Target, an HTH-type transcriptional regulator MT1864/Rv1816-like C-terminal domain-containing protein from Bradyrhizobium (possibly a single domain of it): MVSNSWDRRLADELIAELEAYTGERRSVREMRKFLALKAYRGLLDRLHSARRGKTSHQALRSVAYAMREFAIERPVLAAAALRTPATDCREWNEAHARLDDFMLNLLAECRIHGKAANTALCTLKSLVRGFVLHEVLNSFLTAFSYADVYDGAIDIFIAGTSALPGDSDADVR

Starting design, an 80-residue minibinder: MDEKEEEIFEFIKDLIKEDVGVKLSDKQVNAIMEAIELMDKGFADINAPVHLIRRLIPSASRDKAIKIVNKIREKMREVR

A model of the two together, with the target as the first chain:
């Protein structure tokens, strides 16, 4: 059921993306860069839309839902977005940094800065990746929908970020 | 280019030429590598790279595509 339909969607997506790829170089690295750049742009566009008209924790929650939806809808791009940029490729590293900067700015709106913000971002990335992998493998073996469990996981994450040691001036401003 | 990734790339090209008699483009070989990596990372099951191979090489039977995927996976484990 899920593996057959999902597997076909992923394979068809990969074919479509590689037919769209116009690069001359035959290397896996150049193909992976192409996919990663497209993934960062596509994801960032969705995150901008998801946060529009929202603030603080509302925006953070909405963005977290959009991250899951993107990964479920575009498995090839989601996997590409998780790849570490090649250290010597400025374009790739800058595109990755724009996505991280968006997330760090959003966390800053929640009064989470510095080391705490990096911890929160790493936590959110890990949570999204883990839940998407469990969902596509159907490996939680839960009686509840994956959407419901994810909603609860985001509740835990947001509550946890409120407990992080950060700048103490958010509530008096 | 990663030397290990280039070794796997050339293995796939040679395997497909020998087993199916088809010369794949570099993009097609890269697609097969990526599909198998996604399967190994848990994003897909074996049907993803099998379906991909059969789309790229319509003459390949499902059984042949499975054997090709398994040979490539074995090579990846040897190299990596």
């Amino acid at each position: 059921m899920v593996s057959n339909s999902w597997d076909r969607r992923l394979a068809d997506e990969l074919i479509a993306e590689l037919e769209a790829y116009t690069g001359e170089r035959r290397s896996v690295r150049e193909m992976r860069k192409f996919l990663a750049l497209k993934a960062y742009r596509g994801l960032l566009d969705r995150l901008h839309s998801a946060r529009r008209g929202k603030t603080s924790h509302q925006a953070l929650r909405s963005v977290a839902y959009a991250m899951r939806e993107f990964a479920i809808e575009r498995p090839v791009l989601a996997a590409a977005a998780l790849r570490t940029p090649a250290t010597d490729c400025r374009e790739w590293n800058e595109a990755h940094a724009r996505l991280d900067d968006f997330m760090l700015n959003l966390l800053a709106e929640c009064r989470i800065h510095g080391k705490a913000a990096n911890t929160a971002l790493c936590t959110l990335k890990s949570l999204v990746r883990g839940f998407v992998l469990h969902e596509v493998l159907n490996s939680f073996l839960t009686a509840f929908s994956y959407a419901d469990v994810y909603d609860g996981a985001i509740d835990i994450f947001i509550a946890g970020t409120s407990a992080l040691p950060g700048d103490s001036d958010a509530d008096v401003r | 280019m990663d030397e290990k990734e280039e070794e796997i790339f050339e293995f796939i090209k040679d395997l497909i030429k020998e087993d199916v008699g088809v010369k794949l483009s570099d993009k097609q070989v890269n697609a097969i590598m990526e599909a198998i990596e996604l399967m190994d990372k848990g994003f897909a099951d074996i049907n993803a790279p099998v379906h991909l191979i059969r789309r790229l090489i319509p003459s390949a039977s499902r059984d042949k595509a499975i054997k090709i995927v398994n040979k490539i996976r074995e090579k990846m484990r040897e190299v990596r």

The site on the target is largely helical. Its hydrophobic side chains include L10, L14, I15 and L18, along with a patch formed by A79, L82 and L133. Its charged ones include the acidic D7 and D12 and the basic R26, R32 and R83. The binder approaches mainly through helices 2 and 3 and the loop between them.

None of these binders has been made or assayed; all structures and outcomes are computed. Each design is built from and compared with the best so far, called the reference, which is initially the starting design.

Design 1 makes the change E37K in binder helix 2, where the glutamate forms salt bridges with target R32 and R83. Predicted binding strength is far lower than for the reference. The bridges disappear and K37 lies near target R32, so the loss probably reflects attraction turning into repulsion. The change is dropped.

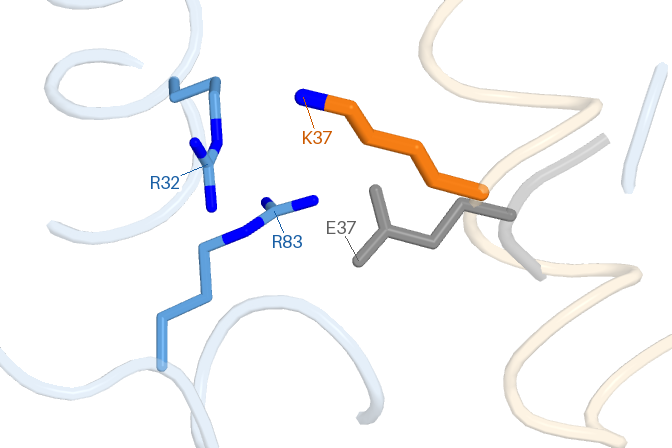
Binder change E37K with target R32 and R83, showing the old side chain in gray, the new one in orange and target residues in blue. These views use one predicted model apiece and draw its polar contacts as dashes; a bond that most other predictions lack is treated as absent in the text.

Design 2 combines E5L, M33E, A44V and A48R. Binder M33 rests on target V28 and binder A48 on target D7, while E5 only grazes target R32, and A44 target D7 and L10. Set against the reference, its modelled binding is judged much worse. The binder cannot be placed reliably on the target, so contacts offer no explanation and no single change can be blamed.

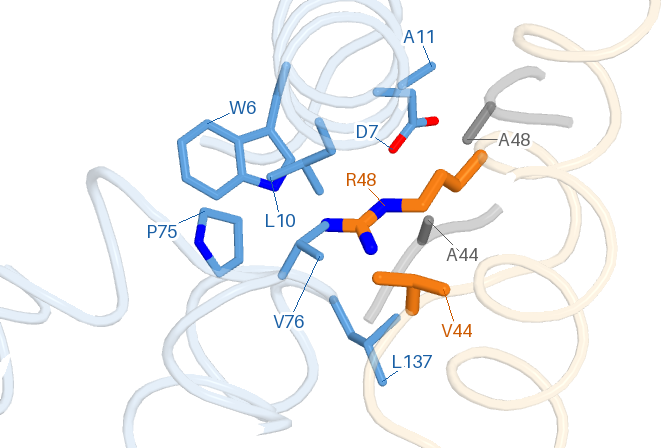
Binder changes A48R and A44V among target residues including W6, D7, L10 and A11.

Design 3 introduces F43I in the binder loop. The phenylalanine lies against target A79, L82 and L133, and its backbone hydrogen-bonds to target W6. The computed effect on binding is unfavorable. Isoleucine keeps the hydrogen bond and the A79 contact but no longer reaches L82 or L133, suggesting that a shorter, branched side chain cannot span this patch as the ring does.

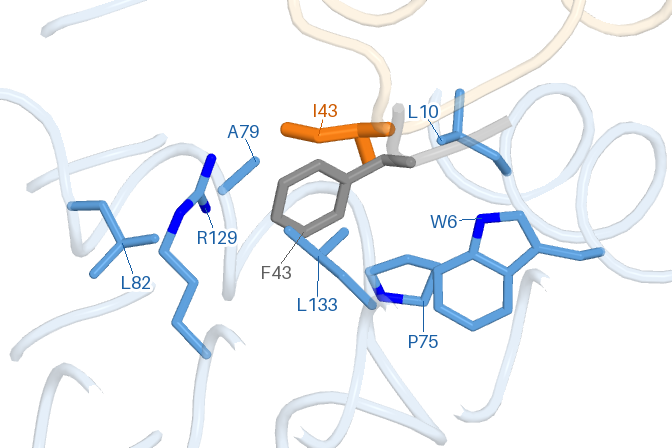
Binder change F43I with target W6, A79, L82, L133 and their neighbors.

Design 4 carries A44D, at a binder loop alanine in marginal contact with target D7 and L10. The reference is expected to remain the better binder. The aspartate finds no lasting partner, and hydrogen bonds are lost from the backbones of binder F43 and D45 and from binder H51. An extra acid near target D7 may push the loop out of position.

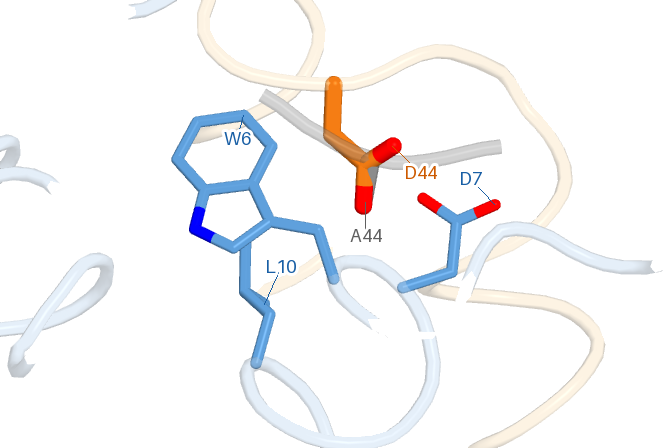
Binder change A44D beside target W6, D7 and L10.

Design 5 combines E5W, A31S, E34L and R55E. Binder E5 skims target R32, and A31 sits on target L14 and L18. Binder E34 touches target L14 and M31 and pairs with R32 and R83, while binder R55 pairs with target D12 and leans on I15. With these changes, the binder is predicted to bind less tightly. Binder W5 and L34 find packing partners, but the salt bridges vanish, S31 makes only faint contact and E55 has no stable partner. Lost charge pairing plausibly outweighs the new packing, although the individual effects cannot be separated.

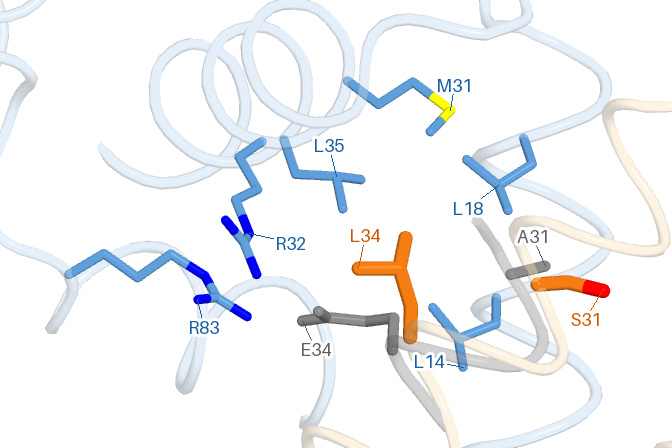
Binder changes E34L and A31S with target L14, L18, M31, R32, L35 and R83.

Design 6 makes A35R, E37W, K41L and D45K. Binder A35 brushes target L14, E37 bridges to target R32 and R83, and K41 lies near that same R83. Binder D45 bonds through its backbone to the like-charged target D7. Computed binding strength falls far below that of the reference. No dependable bound arrangement emerges; removing the acid at position 37 may contribute, but is not isolated here.

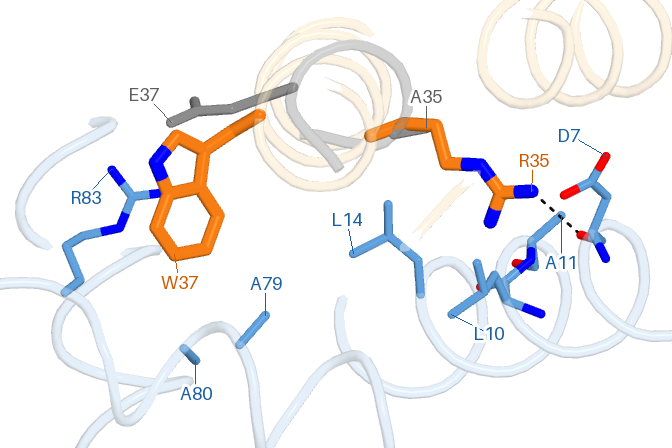
Binder changes E37W and A35R among target residues including L10, L14, A79 and R83.

Design 7 carries D26A in binder helix 2, where the aspartate lies against target R26. Compared with the reference, its predicted binding is judged about equivalent. The alanine touches target R25 instead, which suggests that the acid contributes little in this setting. The change is not retained.

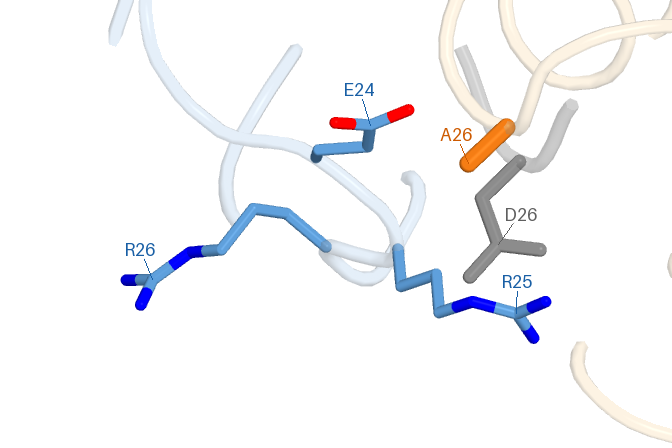
Binder change D26A next to target E24, R25 and R26.

Design 8 introduces L52W in binder helix 3, replacing a leucine that contacts target I15. The modelled effect on binding is strongly unfavorable. The complex is too uncertain for new contacts to be read, but the indole may be too bulky for the space between the binder and target helices.

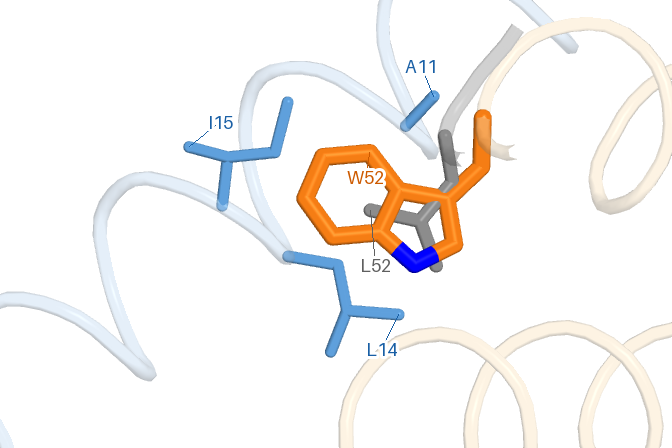
Binder change L52W facing target A11, L14 and I15.

Design 9 makes E34R in binder helix 2. The glutamate lies across target L14 and M31 and forms salt bridges with target R32 and R83. The reference is expected to outperform this variant. Arginine touches target L14 and L35 but brings a positive charge close to R32. As at binder position 37, the basic target surface seems to favor an acid, which also fits the result of the design containing E34L.

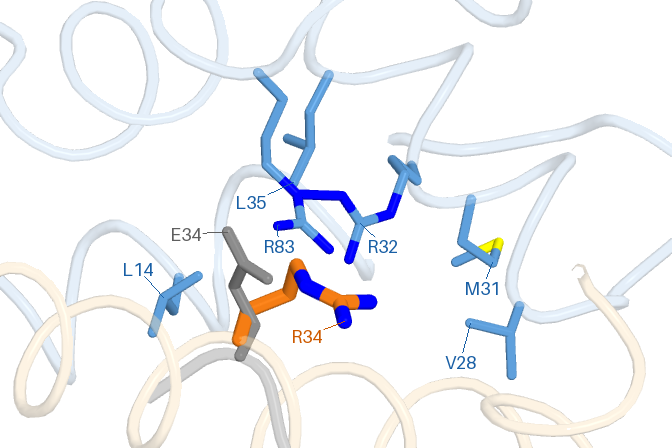
Binder change E34R with target L14, V28, M31, R32, L35 and R83.

Design 10 carries A44I, at the loop alanine that lightly touches target D7 and L10. With this change, the binder appears in the model to bind less tightly. Isoleucine gains packing against target W6 and L10, but binder L38 loses its contact with L10 and binder F43 its backbone hydrogen bond to W6. That bond is also lost with A44D, so a larger side chain here, polar or not, probably shifts the loop.

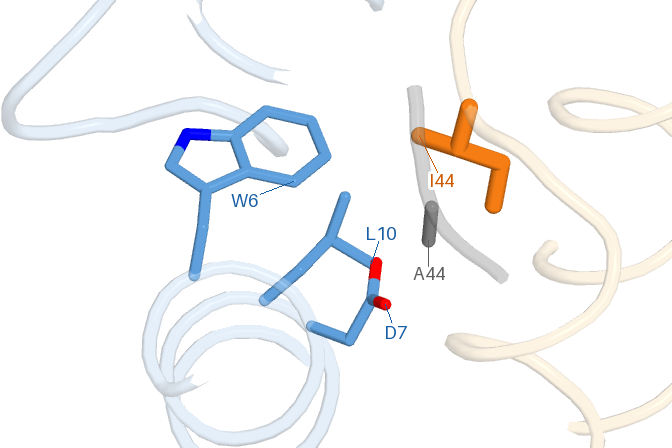
Binder change A44I beside target W6, D7 and L10.

Design 11 introduces K41R in binder helix 2, where the lysine sits near the like-charged target R83. Predicted binding strength is higher than for the reference. Arginine hydrogen-bonds to the backbone of target A79, although it lies close to target R83 and R129. Its longer reach and guanidinium group likely supply a bond worth more than the repulsion costs. This design becomes the reference.

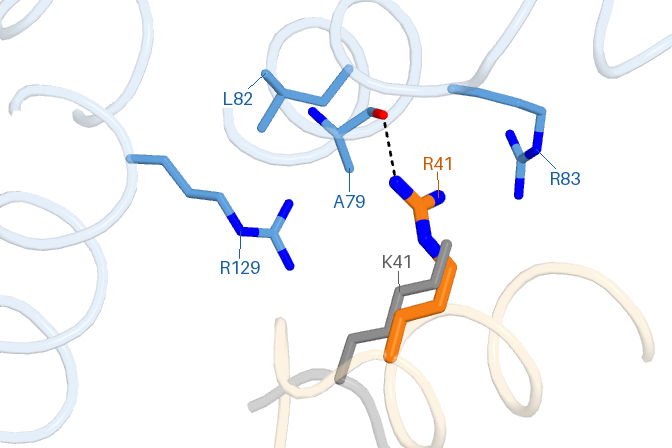
Binder change K41R with target A79, L82, R83 and R129.

Design 12 makes F9Y in binder helix 1, whose phenylalanine rests against target R26. Weighed against the reference, its computed binding is judged about the same. Tyrosine keeps that contact and its hydroxyl adds no evident interaction, so either ring seems to serve. F9 stays.

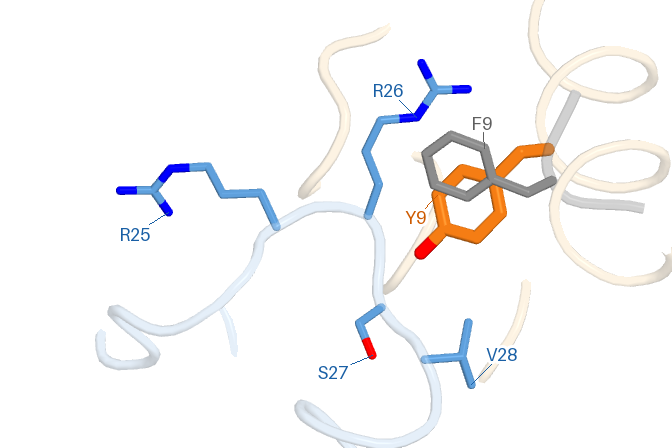
Binder change F9Y alongside target R25, R26, S27 and V28.

Design 13 carries L52K, again replacing the binder leucine that meets target I15. The predicted effect on binding is highly unfavorable, and there is no trustworthy structure of the complex to inspect. Burying a charge against a hydrophobic surface is generally costly. Together with L52W, the result suggests that this position needs both nonpolar character and moderate size.

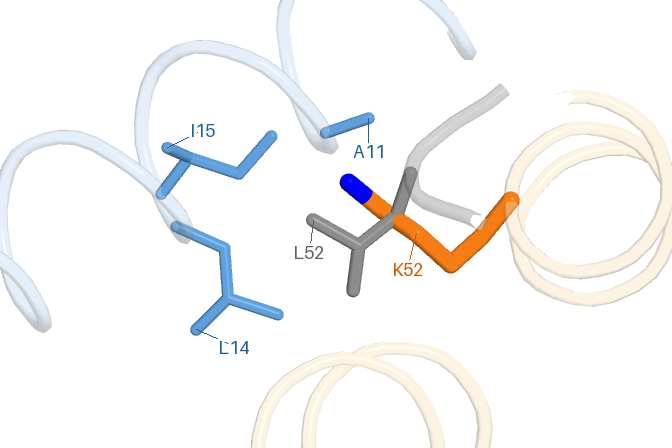
Binder change L52K facing target A11, L14 and I15.

Design 14 introduces A48V in binder helix 3, where the alanine sits against target D7. The reference is expected to stay the stronger binder. Valine also reaches target L10, but binder L38 loses hold of that leucine, and binder F43 loses its hydrogen bond to target W6 and its contact with target L133. As at position 44, added bulk seems to displace neighboring interactions.

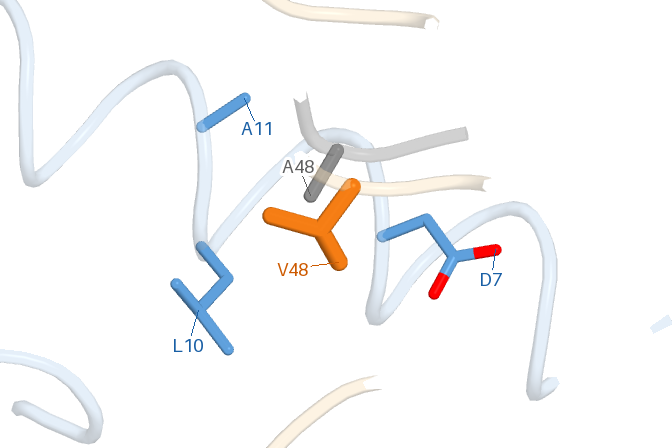
Binder change A48V near target D7, L10 and A11.

Design 15 makes L56Y in binder helix 3, at a leucine with no persistent target contact. With this change, the binder is predicted to bind more tightly. Tyrosine reaches target I15, and binder A44 now settles against target L10. The longer aromatic side chain probably closes a gap that leucine leaves open. L56Y joins K41R in the reference.

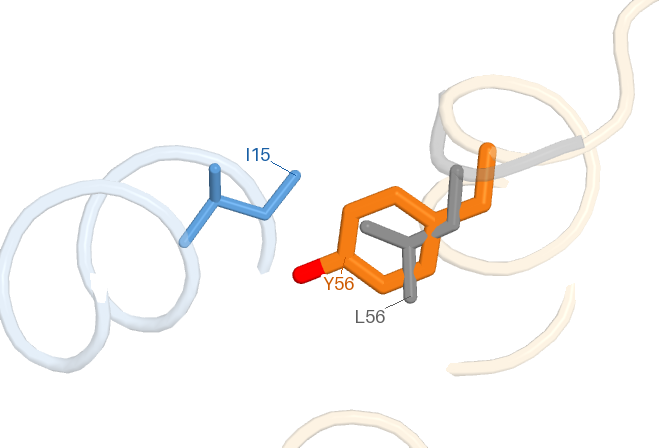
Binder change L56Y with target I15.

Design 16 combines E5D, E10A, F43L and A48S. In the reference, binder E5 touches target V28 and pairs with R32, and binder E10 pairs with target R26. Binder F43 bonds to target W6 and covers A79, L82, R129 and L133, while binder A48 rests on target D7. Modelled binding strength is far lower than for the reference. Binder D5 preserves its contacts and S48 hydrogen-bonds to target D7, but L43 retains only target A79, and binder positions 6, 9 and 10 all release target R26. The shrunken contact at position 43 recalls F43I, though the drop cannot be assigned to one change.

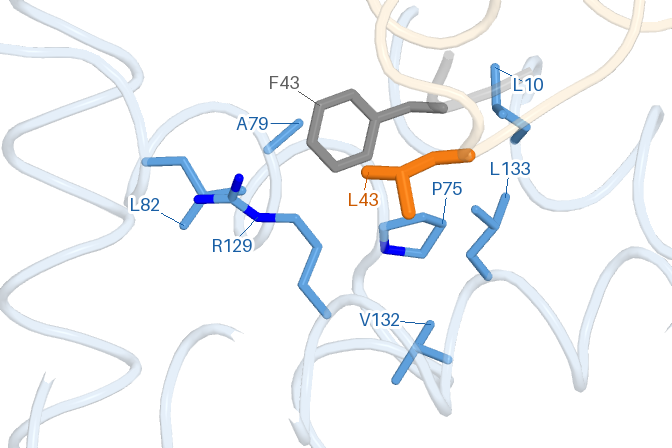
Binder change F43L among target residues including A79, L82, R129 and L133.

Design 17 carries N30L in binder helix 2, where the asparagine contacts target M31. Assessed against the reference, its predicted binding is judged better. Leucine nestles among target R26, S27, V28 and M31, and binder A31 gains contact with target L18. Broader nonpolar packing apparently outweighs the loss of salt bridges from binder E6 and E10 to target R26. N30L is carried forward.

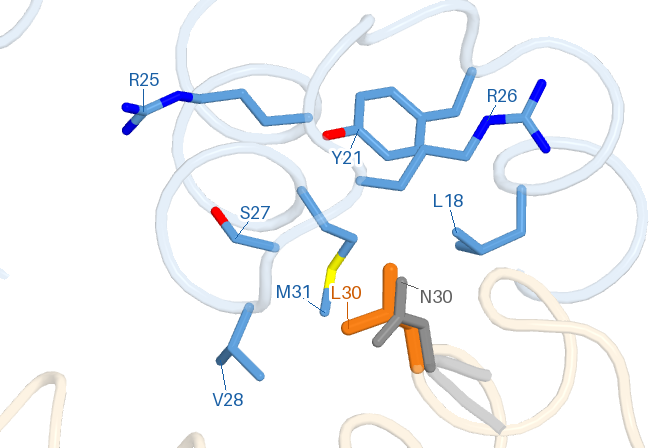
Binder change N30L with target R26, S27, V28, M31 and nearby residues.

Design 18 combines K13E, M33I, D45T and R55K. Binder K13 has no regular target partner, M33 lies on target V28, the D45 backbone bonds to target D7, and R55 engages target D12 and I15. The computed effect on binding is favorable. Binder E13 forms a salt bridge with target R26, which binder E6 and F9 also engage again. Binder T45 adds packing and a further hydrogen bond to target D7, while I33 and K55 preserve their predecessors' contacts. Better polar matching around target R26 and D7 is a plausible reason, but no change is isolated. All four are kept.

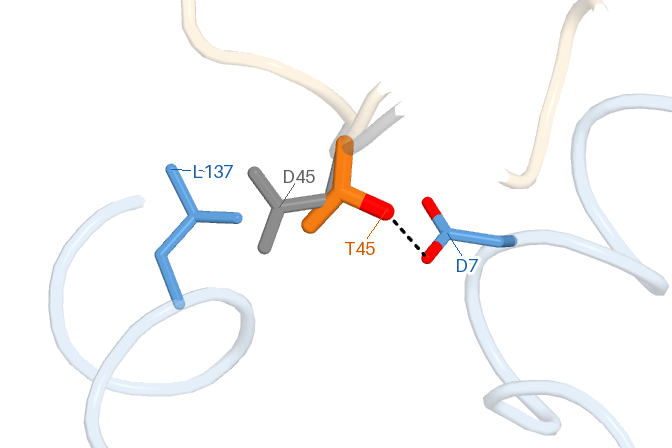
Binder change D45T with target D7 and L137.

Design 18 is the best overall. It carries K13E, N30L, M33I, K41R, D45T, R55K and L56Y, is predicted to bind far better than the starting design, and has a confidently modelled interface.

Final design: MDEKEEEIFEFIEDLIKEDVGVKLSDKQVLAIIEAIELMDRGFATINAPVHLIRKYIPSASRDKAIKIVNKIREKMREVR

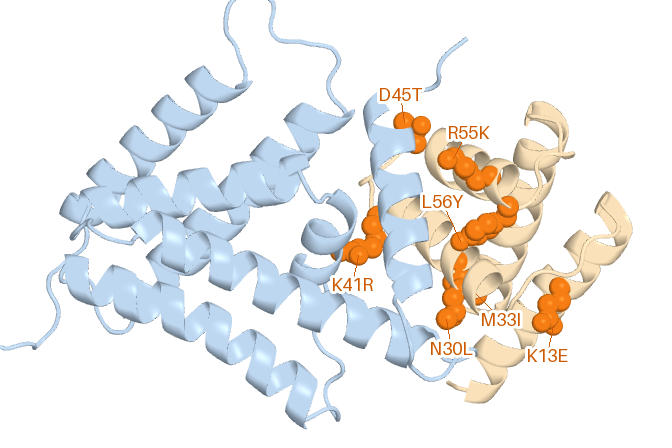
The whole final complex, with the target in pale blue, the binder in pale orange and side chains that differ from the start as orange spheres.

Against this target, the predictions favor acids at binder positions 34 and 37, facing target R32 and R83. On the same helix they favor leucine at 30, against target V28 and M31, and arginine at 41, within reach of the target A79 backbone. In the loop, phenylalanine at 43 best covers target A79, L82 and L133, and alanines at 44 and 48 appear to leave room for its backbone bond to target W6. Around target I15, the preference is for leucine at binder position 52 and tyrosine at 56. Glutamate at 13, threonine at 45 and lysine at 55 suit target R26, D7 and D12 respectively, though they are supported only as part of a group that includes isoleucine at 33.

The predictions are indifferent to D26A and F9Y in the backgrounds tried. They argue against positive charge at binder positions 34 and 37, smaller aliphatic residues at 43, larger side chains at 44 and 48, and a bulky or charged residue at 52.